The target is a prokaryotic JAB domain protein homolog from Meiothermus.

Target sequence: MMLRLPKACLEQTLAYLRSALPHEGVGLWVGRAGRVVEFWPLRNVHPRPCERYEADPQALVEAVRRIEQRGLELVAIVHSHPSGPLLPSEADRAQAYWRVPYVIFDMRTGNFRAFCLPQTEEVPVWLEE

Starting minibinder: RSKNFRIKAFVMGGSFLFEAQPLDENGKPDYDVPPLNEKSEDSLDYEEAKAEFIKLADEKFAQ

In silico complex, binder last:
């Protein structure tokens, strides 16, 4: 499995995740066949948002329905670690209910990694110019 | 000489993997010339890593 990420989508994702600091940011990569065409931000509704994330479950289900109505797919779920590490936490693995890659950004560097969770198998990402 | 090459970038293992494939006079990949492949340092963001890579590619393909 490999994701394809246009630079514009990376820039939109980073801009939102930076705006969420010091909270963990969360959002969706939306597209088709592993290629991202849009970034959709979500609210982090976790009571400790500097340390954890939770996308509002009803908002996530509604977002997926709207994605499918547009003939698109959920490509990945994206969240940030304000101070790293660039690895999923135990909480991240435990709450990985969706069958798509989970993408983690380290806001200290802006670097990211994509994983199949809970197994923590890394997914390569092709950055398209 | 024109230093024209196509860049591909991949993210894996917390770093960027770059490939520069030289282009011919028509802007098509010149597969008779071996590409440059390099892994970035883990601490660089994408734009920093790309800028470092472009310097290496410019040096490698200079005439």
């Amino acid at each position: 499995m490999m994701l394809r990420l246009p630079k514009a989508c990376l820039e939109q994702t980073l801009a939102y995740l930076r705006s969420a600091l010091p909270h963990e940011g969360v959002g969706l990569w939306v597209g088709r066949a592993g290629r991202v065409v849009e970034f959709w931000p979500l609210r982090n509704v976790h009571p400790r948002p500097c340390e954890r994330y939770e996308a509002d479950p009803q908002a996530l289900v509604e977002a997926v329905r709207r994605i499918e109505q547009r003939g698109l797919e959920l490509v990945a779920i994206v969240h940030s670690h304000p101070s790293g590490p660039l690895l999923p936490s135990e909480a991240d693995r435990a709450q990985a209910y969706w069958r798509v890659p989970y993408v983690i950004f380290d806001m200290r560097t802006g670097n990211f990694r994509a994983f199949c969770l809970p197994q923590t198998e890394e997914v390569p990402v092709w950055l398209e110019e | 000489r024109s230093k024209n090459f196509r860049i591909k970038a991949f993210v894996m293992g917390g770093s960027f993997l770059f490939e520069a494939q030289p282009l011919d006079e028509n802007g098509k990949p010149d597969y008779d010339v071996p590409p440059l492949n390099e892994k970035s340092e883990d601490s660089l963001d994408y734009e920093e890593a790309k800028a470092e890579f472009i310097k290496l590619a410019d040096e490698k393909f200079a005439q």

Nothing here is measured in a lab: structures and outcomes alike are computed predictions.

## Candidate 1

K8R+A9P+F10L changes the binder's first strand. K8 grazes target W126, A9 packs against target L127 and pairs with its backbone, and F10 rests on target M2 and W126.

Against the starting baseline, this variant loses on predicted affinity and has no reliable pose. Proline cannot donate a backbone hydrogen bond, so it may disrupt strand pairing.

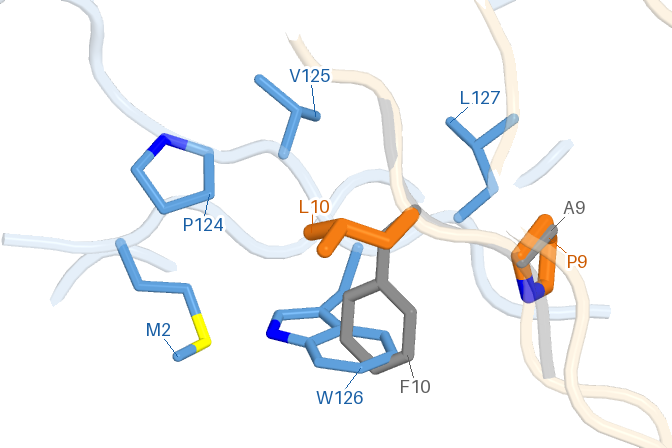
F10L and A9P beside target M2, W126 and L127, with old side chains gray, new ones orange and target residues blue. Here and below, any dashes link polar atoms that lie close in one sampled model; the text goes by what most predictions agree on, which may be fewer bonds.

## Candidate 2

F10L+M12F replaces F10, which touches target M2 and W126, and M12, which lies further along the strand against target E122 and P124.

Predicted binding improves, and this becomes the baseline. L10 keeps only W126, F12 keeps both partners, and binder V11 and Y46 gain target V125 and K7, respectively. Together the mutations may seat the strand better.

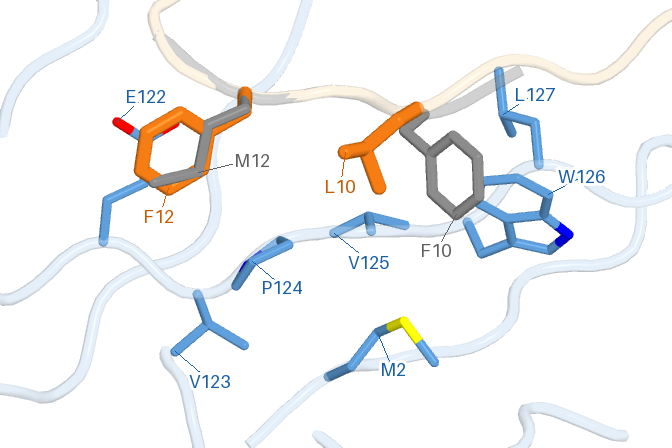
F10L and M12F near target M2, E122, P124 and W126.

## Candidate 3

In K8W+F16R+D45N, K8 starts against target W126, second-strand F16 against target N111 and L127, and loop residue D45 loosely near target T109 and N111.

This binder is predicted to bind more weakly than the baseline. Its placement is uncertain, but a charge beside hydrophobic L127 could contribute.

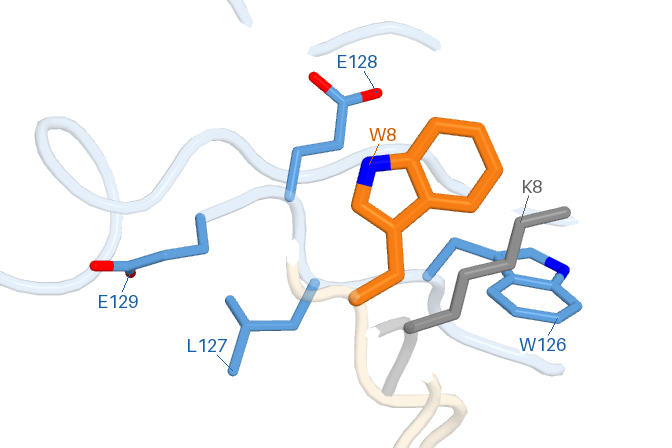
K8W beside target W126 through E129.

## Candidate 4

V11L+G13W alters first-strand V11, which pairs with target V125 and packs among target F112, V125 and L127. In the following loop, the G13 backbone hydrogen-bonds to target E122.

With both in place, modelled engagement is far worse than the baseline's, and no dependable pose emerges. Either larger side chain might crowd the paired strands.

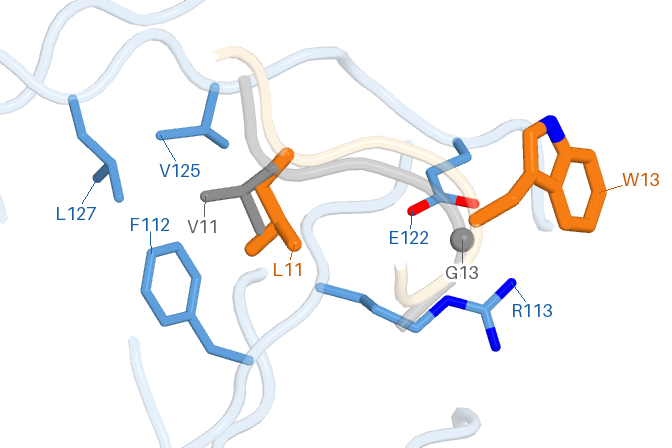
V11L and G13W near target F112, E122, V125 and L127.

## Candidate 5

Consider F16S+S43Y+Y46F. F16 touches target N111 and L127, and loop residue S43 brushes target T109. Helix residue Y46 contacts target K7, L127 and E129, hydrogen-bonding to the last.

Predicted affinity falls far below the baseline's, with the pose unresolved. Losing the F16 ring and the Y46 hydroxyl may both matter.

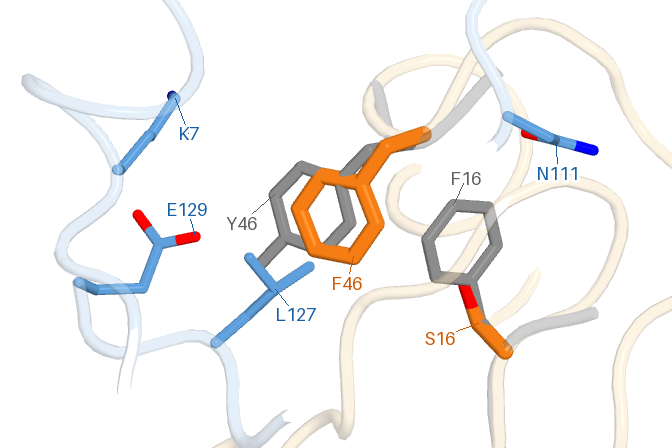
Y46F and F16S, overlaid on the earlier pose, near target K7, N111, L127 and E129.

## Candidate 6

A9I+L44Q+Y46Q changes A9, which pairs with target L127, and loop residue L44, whose backbone bonds to target N111. It also removes the Y46 ring from target K7, L127 and E129.

This variant loses heavily to the baseline on predicted affinity and cannot be placed reliably. Lost aromatic packing is one possible cause.

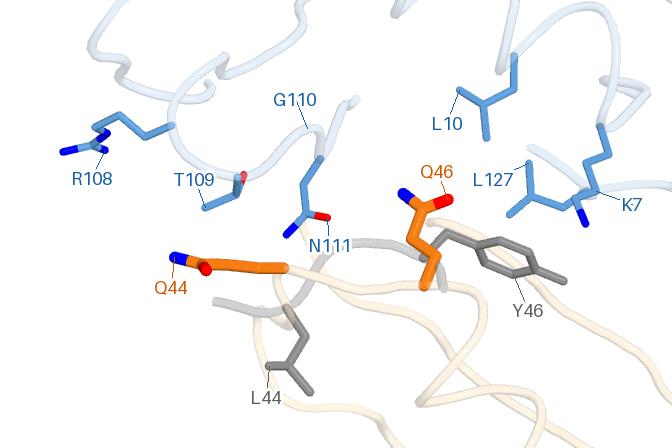
Y46Q and L44Q near target K7, N111 and L127.

## Candidate 7

K8R+G13A+K50R varies K8, on target W126, and G13, bonded to target E122. Helix residue K50 forms a salt bridge with target E129, close to the like charge of target K7.

Predicted binding is essentially unaffected, so the baseline stays. R8 adds target E128, A13 and R50 preserve the existing bonds, and binder I7 pairs with E129 while Y46 loses its packing there. These conservative changes seem tolerated, but added contacts need not bring a gain.

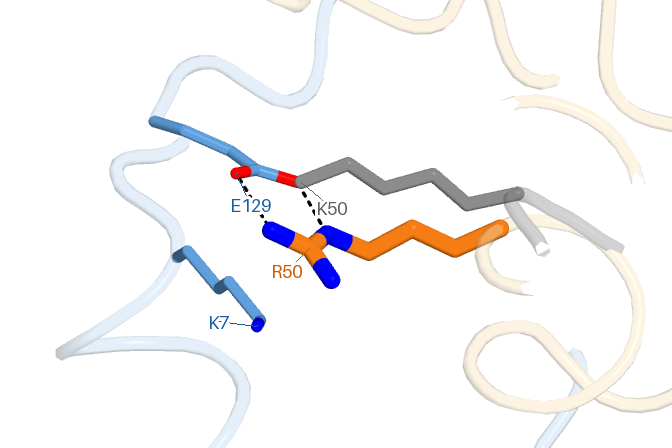
K50R beside target K7 and E129.

## Candidate 8

L10W+G13E+E47S replaces L10, on target W126, G13, bonded to target E122, and helix residue E47, which salt-bridges target K7 near target E11.

This binder is expected to bind far more weakly than the baseline, and its pose is uncertain. Bulk at position 10, repulsion from E122 and the missing salt bridge are all plausible causes.

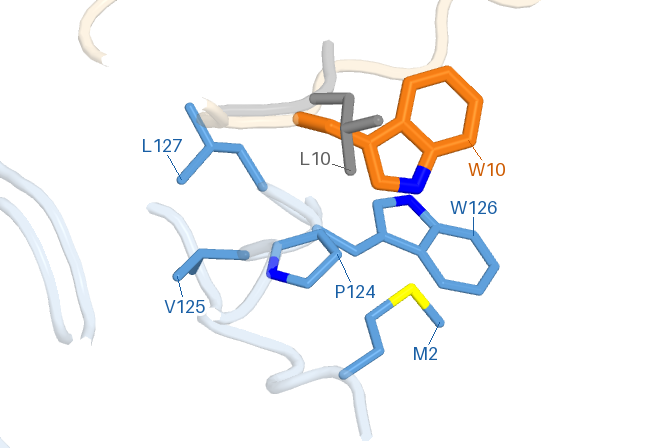
L10W near target M2, P124 and W126.

## Candidate 9

In K8R+L36F+D45S, K8 rests on target W126, third-strand L36 has no consistent target contact, and D45 skims target T109 and N111.

With these in place, the target is predicted to be engaged better, giving a new baseline. The new residues touch what the old ones did, and binder E47 is no longer close to target E11. That may ease repulsion, but the contacts explain little.

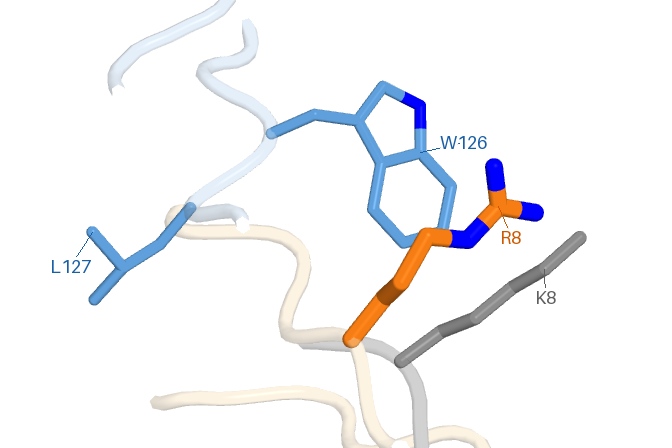
K8R beside target W126 and L127.

## Candidate 10

Consider V11D+G13E. V11 nestles against target F112 and V125, while G13 bonds to target E122.

Relative to the baseline, computed affinity is sharply lowered, with no trustworthy pose. One carboxylate probably faces hydrophobic residues and the other a like charge.

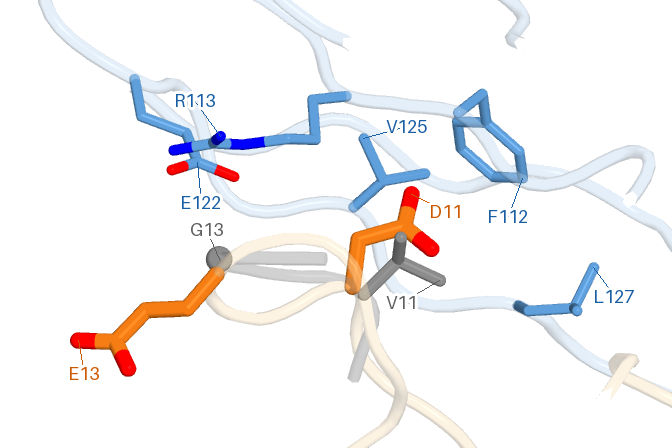
V11D and G13E, overlaid on the earlier pose, near target F112, E122 and V125.

## Candidate 11

L10M+N37K changes L10, now against target P124 and W126, and third-strand N37, which has no lasting target contact.

The variant ties on predicted affinity and is not kept. M10 holds both partners, suggesting that methionine can stand in for leucine. Elsewhere, packing increases at target L127 and decreases at target V125 and K7.

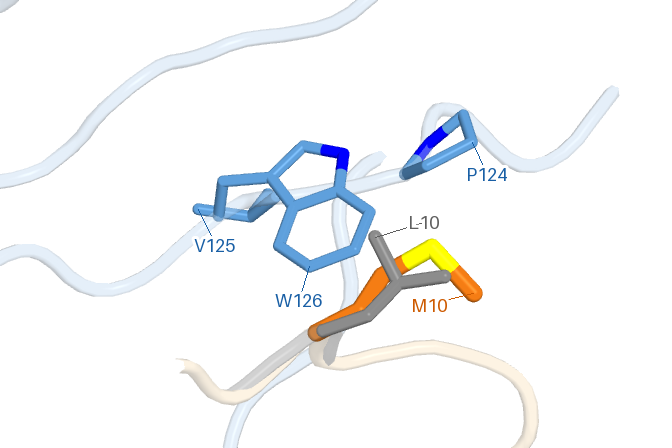
L10M beside target P124, V125 and W126.

## Candidate 12

R8I+K50N replaces R8, on target W126, and K50, salt-bridged to target E129.

Predicted binding suffers relative to the baseline. I8 still reaches W126, but N50 loses steady contact and binder Y46 loses its hydrogen bond to E129. The looser hold on E129 may be responsible.

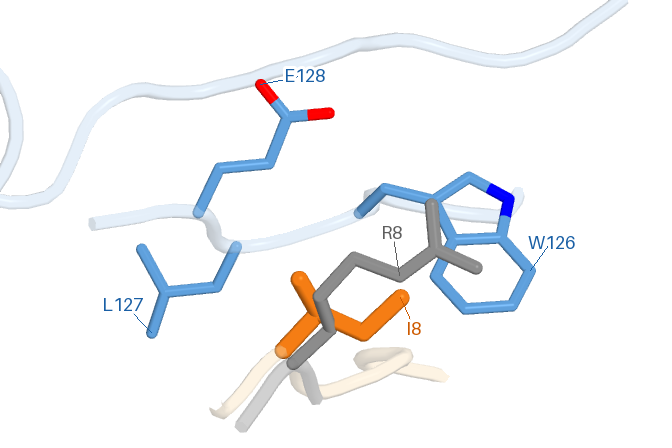
R8I beside target W126, L127 and E128.

## Candidate 13

L10E+V11K puts charges where L10 meets target P124 and W126 and V11 meets target F112 and V125.

This binder is predicted to bind far more weakly than the baseline. K11 keeps its contacts and adds hydrogen bonds to target N111 and the F112 backbone, but E10 loses P124, and binder R8 and F12 also shed packing. The new bonds probably cannot repay the cost of burying charge.

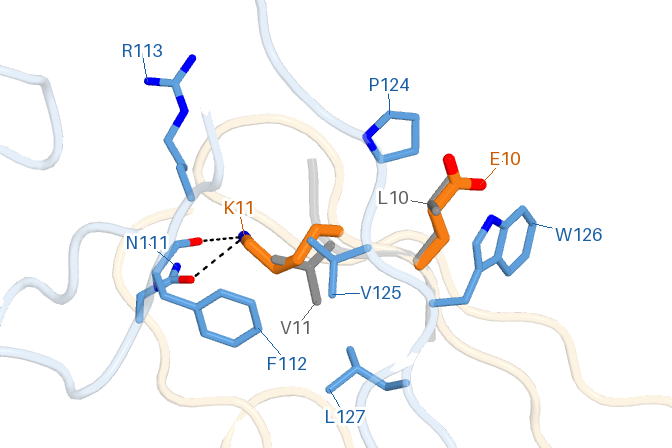
V11K and L10E near target N111, F112, P124 and W126.

## Candidate 14

S43G+L44M alters the loop before the binder's helix. S43 lightly touches target T109 and N111, and the L44 backbone bonds to N111.

With the pair in place, modelled engagement is better, and the baseline moves here. G43 grazes only T109, and M44 keeps the bond. The contacts do not explain the gain, though glycine might relax the loop.

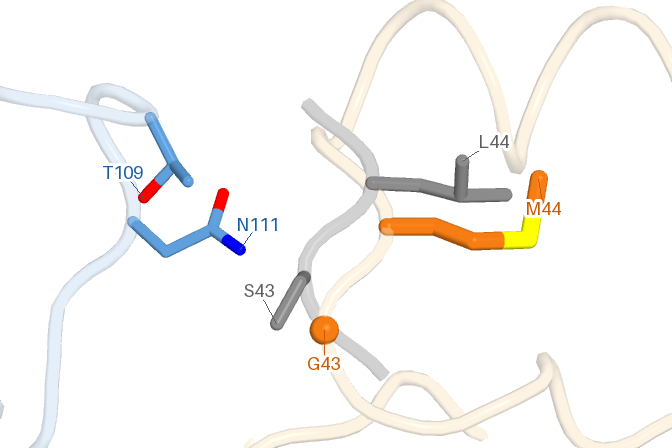
L44M and S43G beside target T109 and N111.

## Candidate 15

Consider I7V+R8E+F16Y. First-strand I7 packs against and pairs with target E129, R8 lies on target W126 and E128, and F16 touches target N111.

Predicted affinity is raised, making this the baseline. V7 only brushes E129, but E8 contacts W126, E128 and E129, hydrogen-bonding to W126 and the E129 backbone. Y16 gains a hydrogen bond to N111 as binder Y46 loses one, and binder E19 reaches W126. The new polar contacts may outweigh the lost pairing.

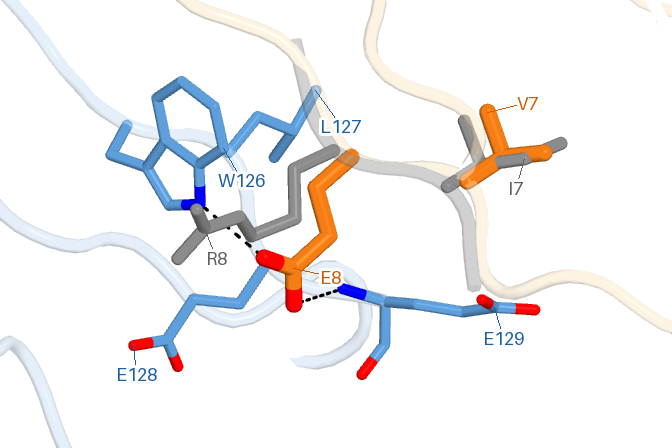
R8E and I7V beside target W126 through E129.

## Candidate 16

F12E+G13E replaces F12, against target E122 and P124, and G13, whose backbone bonds to E122.

Predicted binding suffers greatly against the baseline, and no convincing pose is found. Both glutamates likely repel E122, and the aromatic packing is removed.

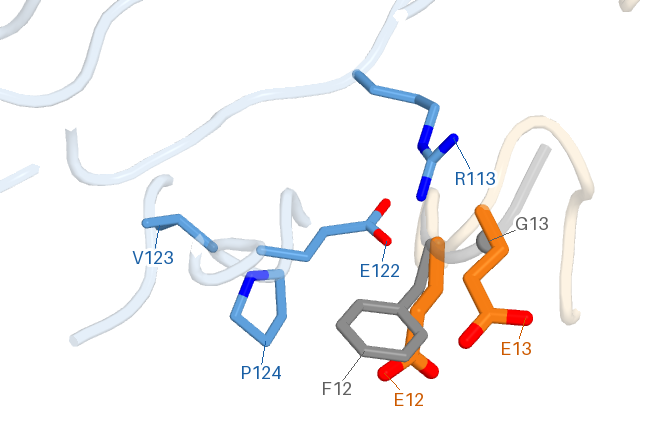
G13E and F12E near target R113, E122 and P124.

## The resulting design

Candidate 15 is the overall best, with predicted binding far better than the start's. It carries I7V+K8E+F10L+M12F+F16Y+L36F+S43G+L44M+D45S.

Final sequence: RSKNFRVEALVFGGSYLFEAQPLDENGKPDYDVPPFNEKSEDGMSYEEAKAEFIKLADEKFAQ

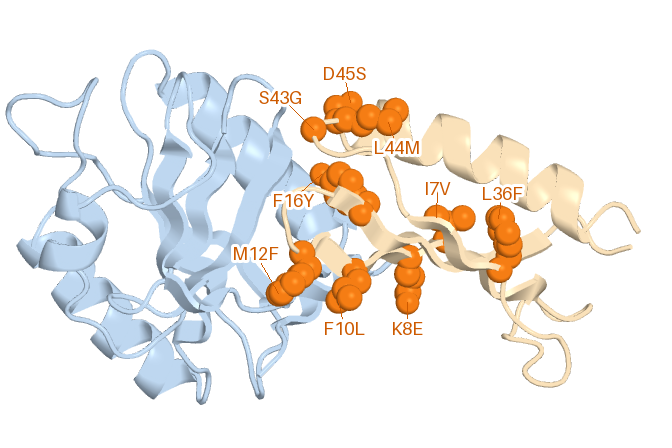
The final complex, with the target pale blue, the binder pale orange and side chains that differ from the start as orange spheres.

## What this target wants

Mutations come in groups here, so preferences at single positions are inferences. The predictions favor a binder strand that pairs through A9 and V11 with the backbone of target L127 and V125. They favor valine at 11 against target F112, leucine or methionine at 10 against target P124 and W126, phenylalanine at 12, and glycine or alanine at 13.

Around this core, they favor hydrogen-bonding side chains, with binder E8 at target W126 and Y16 at target N111, alongside the G43 and M44 loop. In the helix, Y46 supplies a ring against target L127 and E47 an acid for target K7. Lysine or arginine seems preferable at binder position 50, although its salt bridge is absent from the final model.

The predictions disfavor proline in the pairing strand, charges at binder positions 10 and 11, bulk at 13, acids facing target E122, and removal of the rings at binder positions 16 and 46.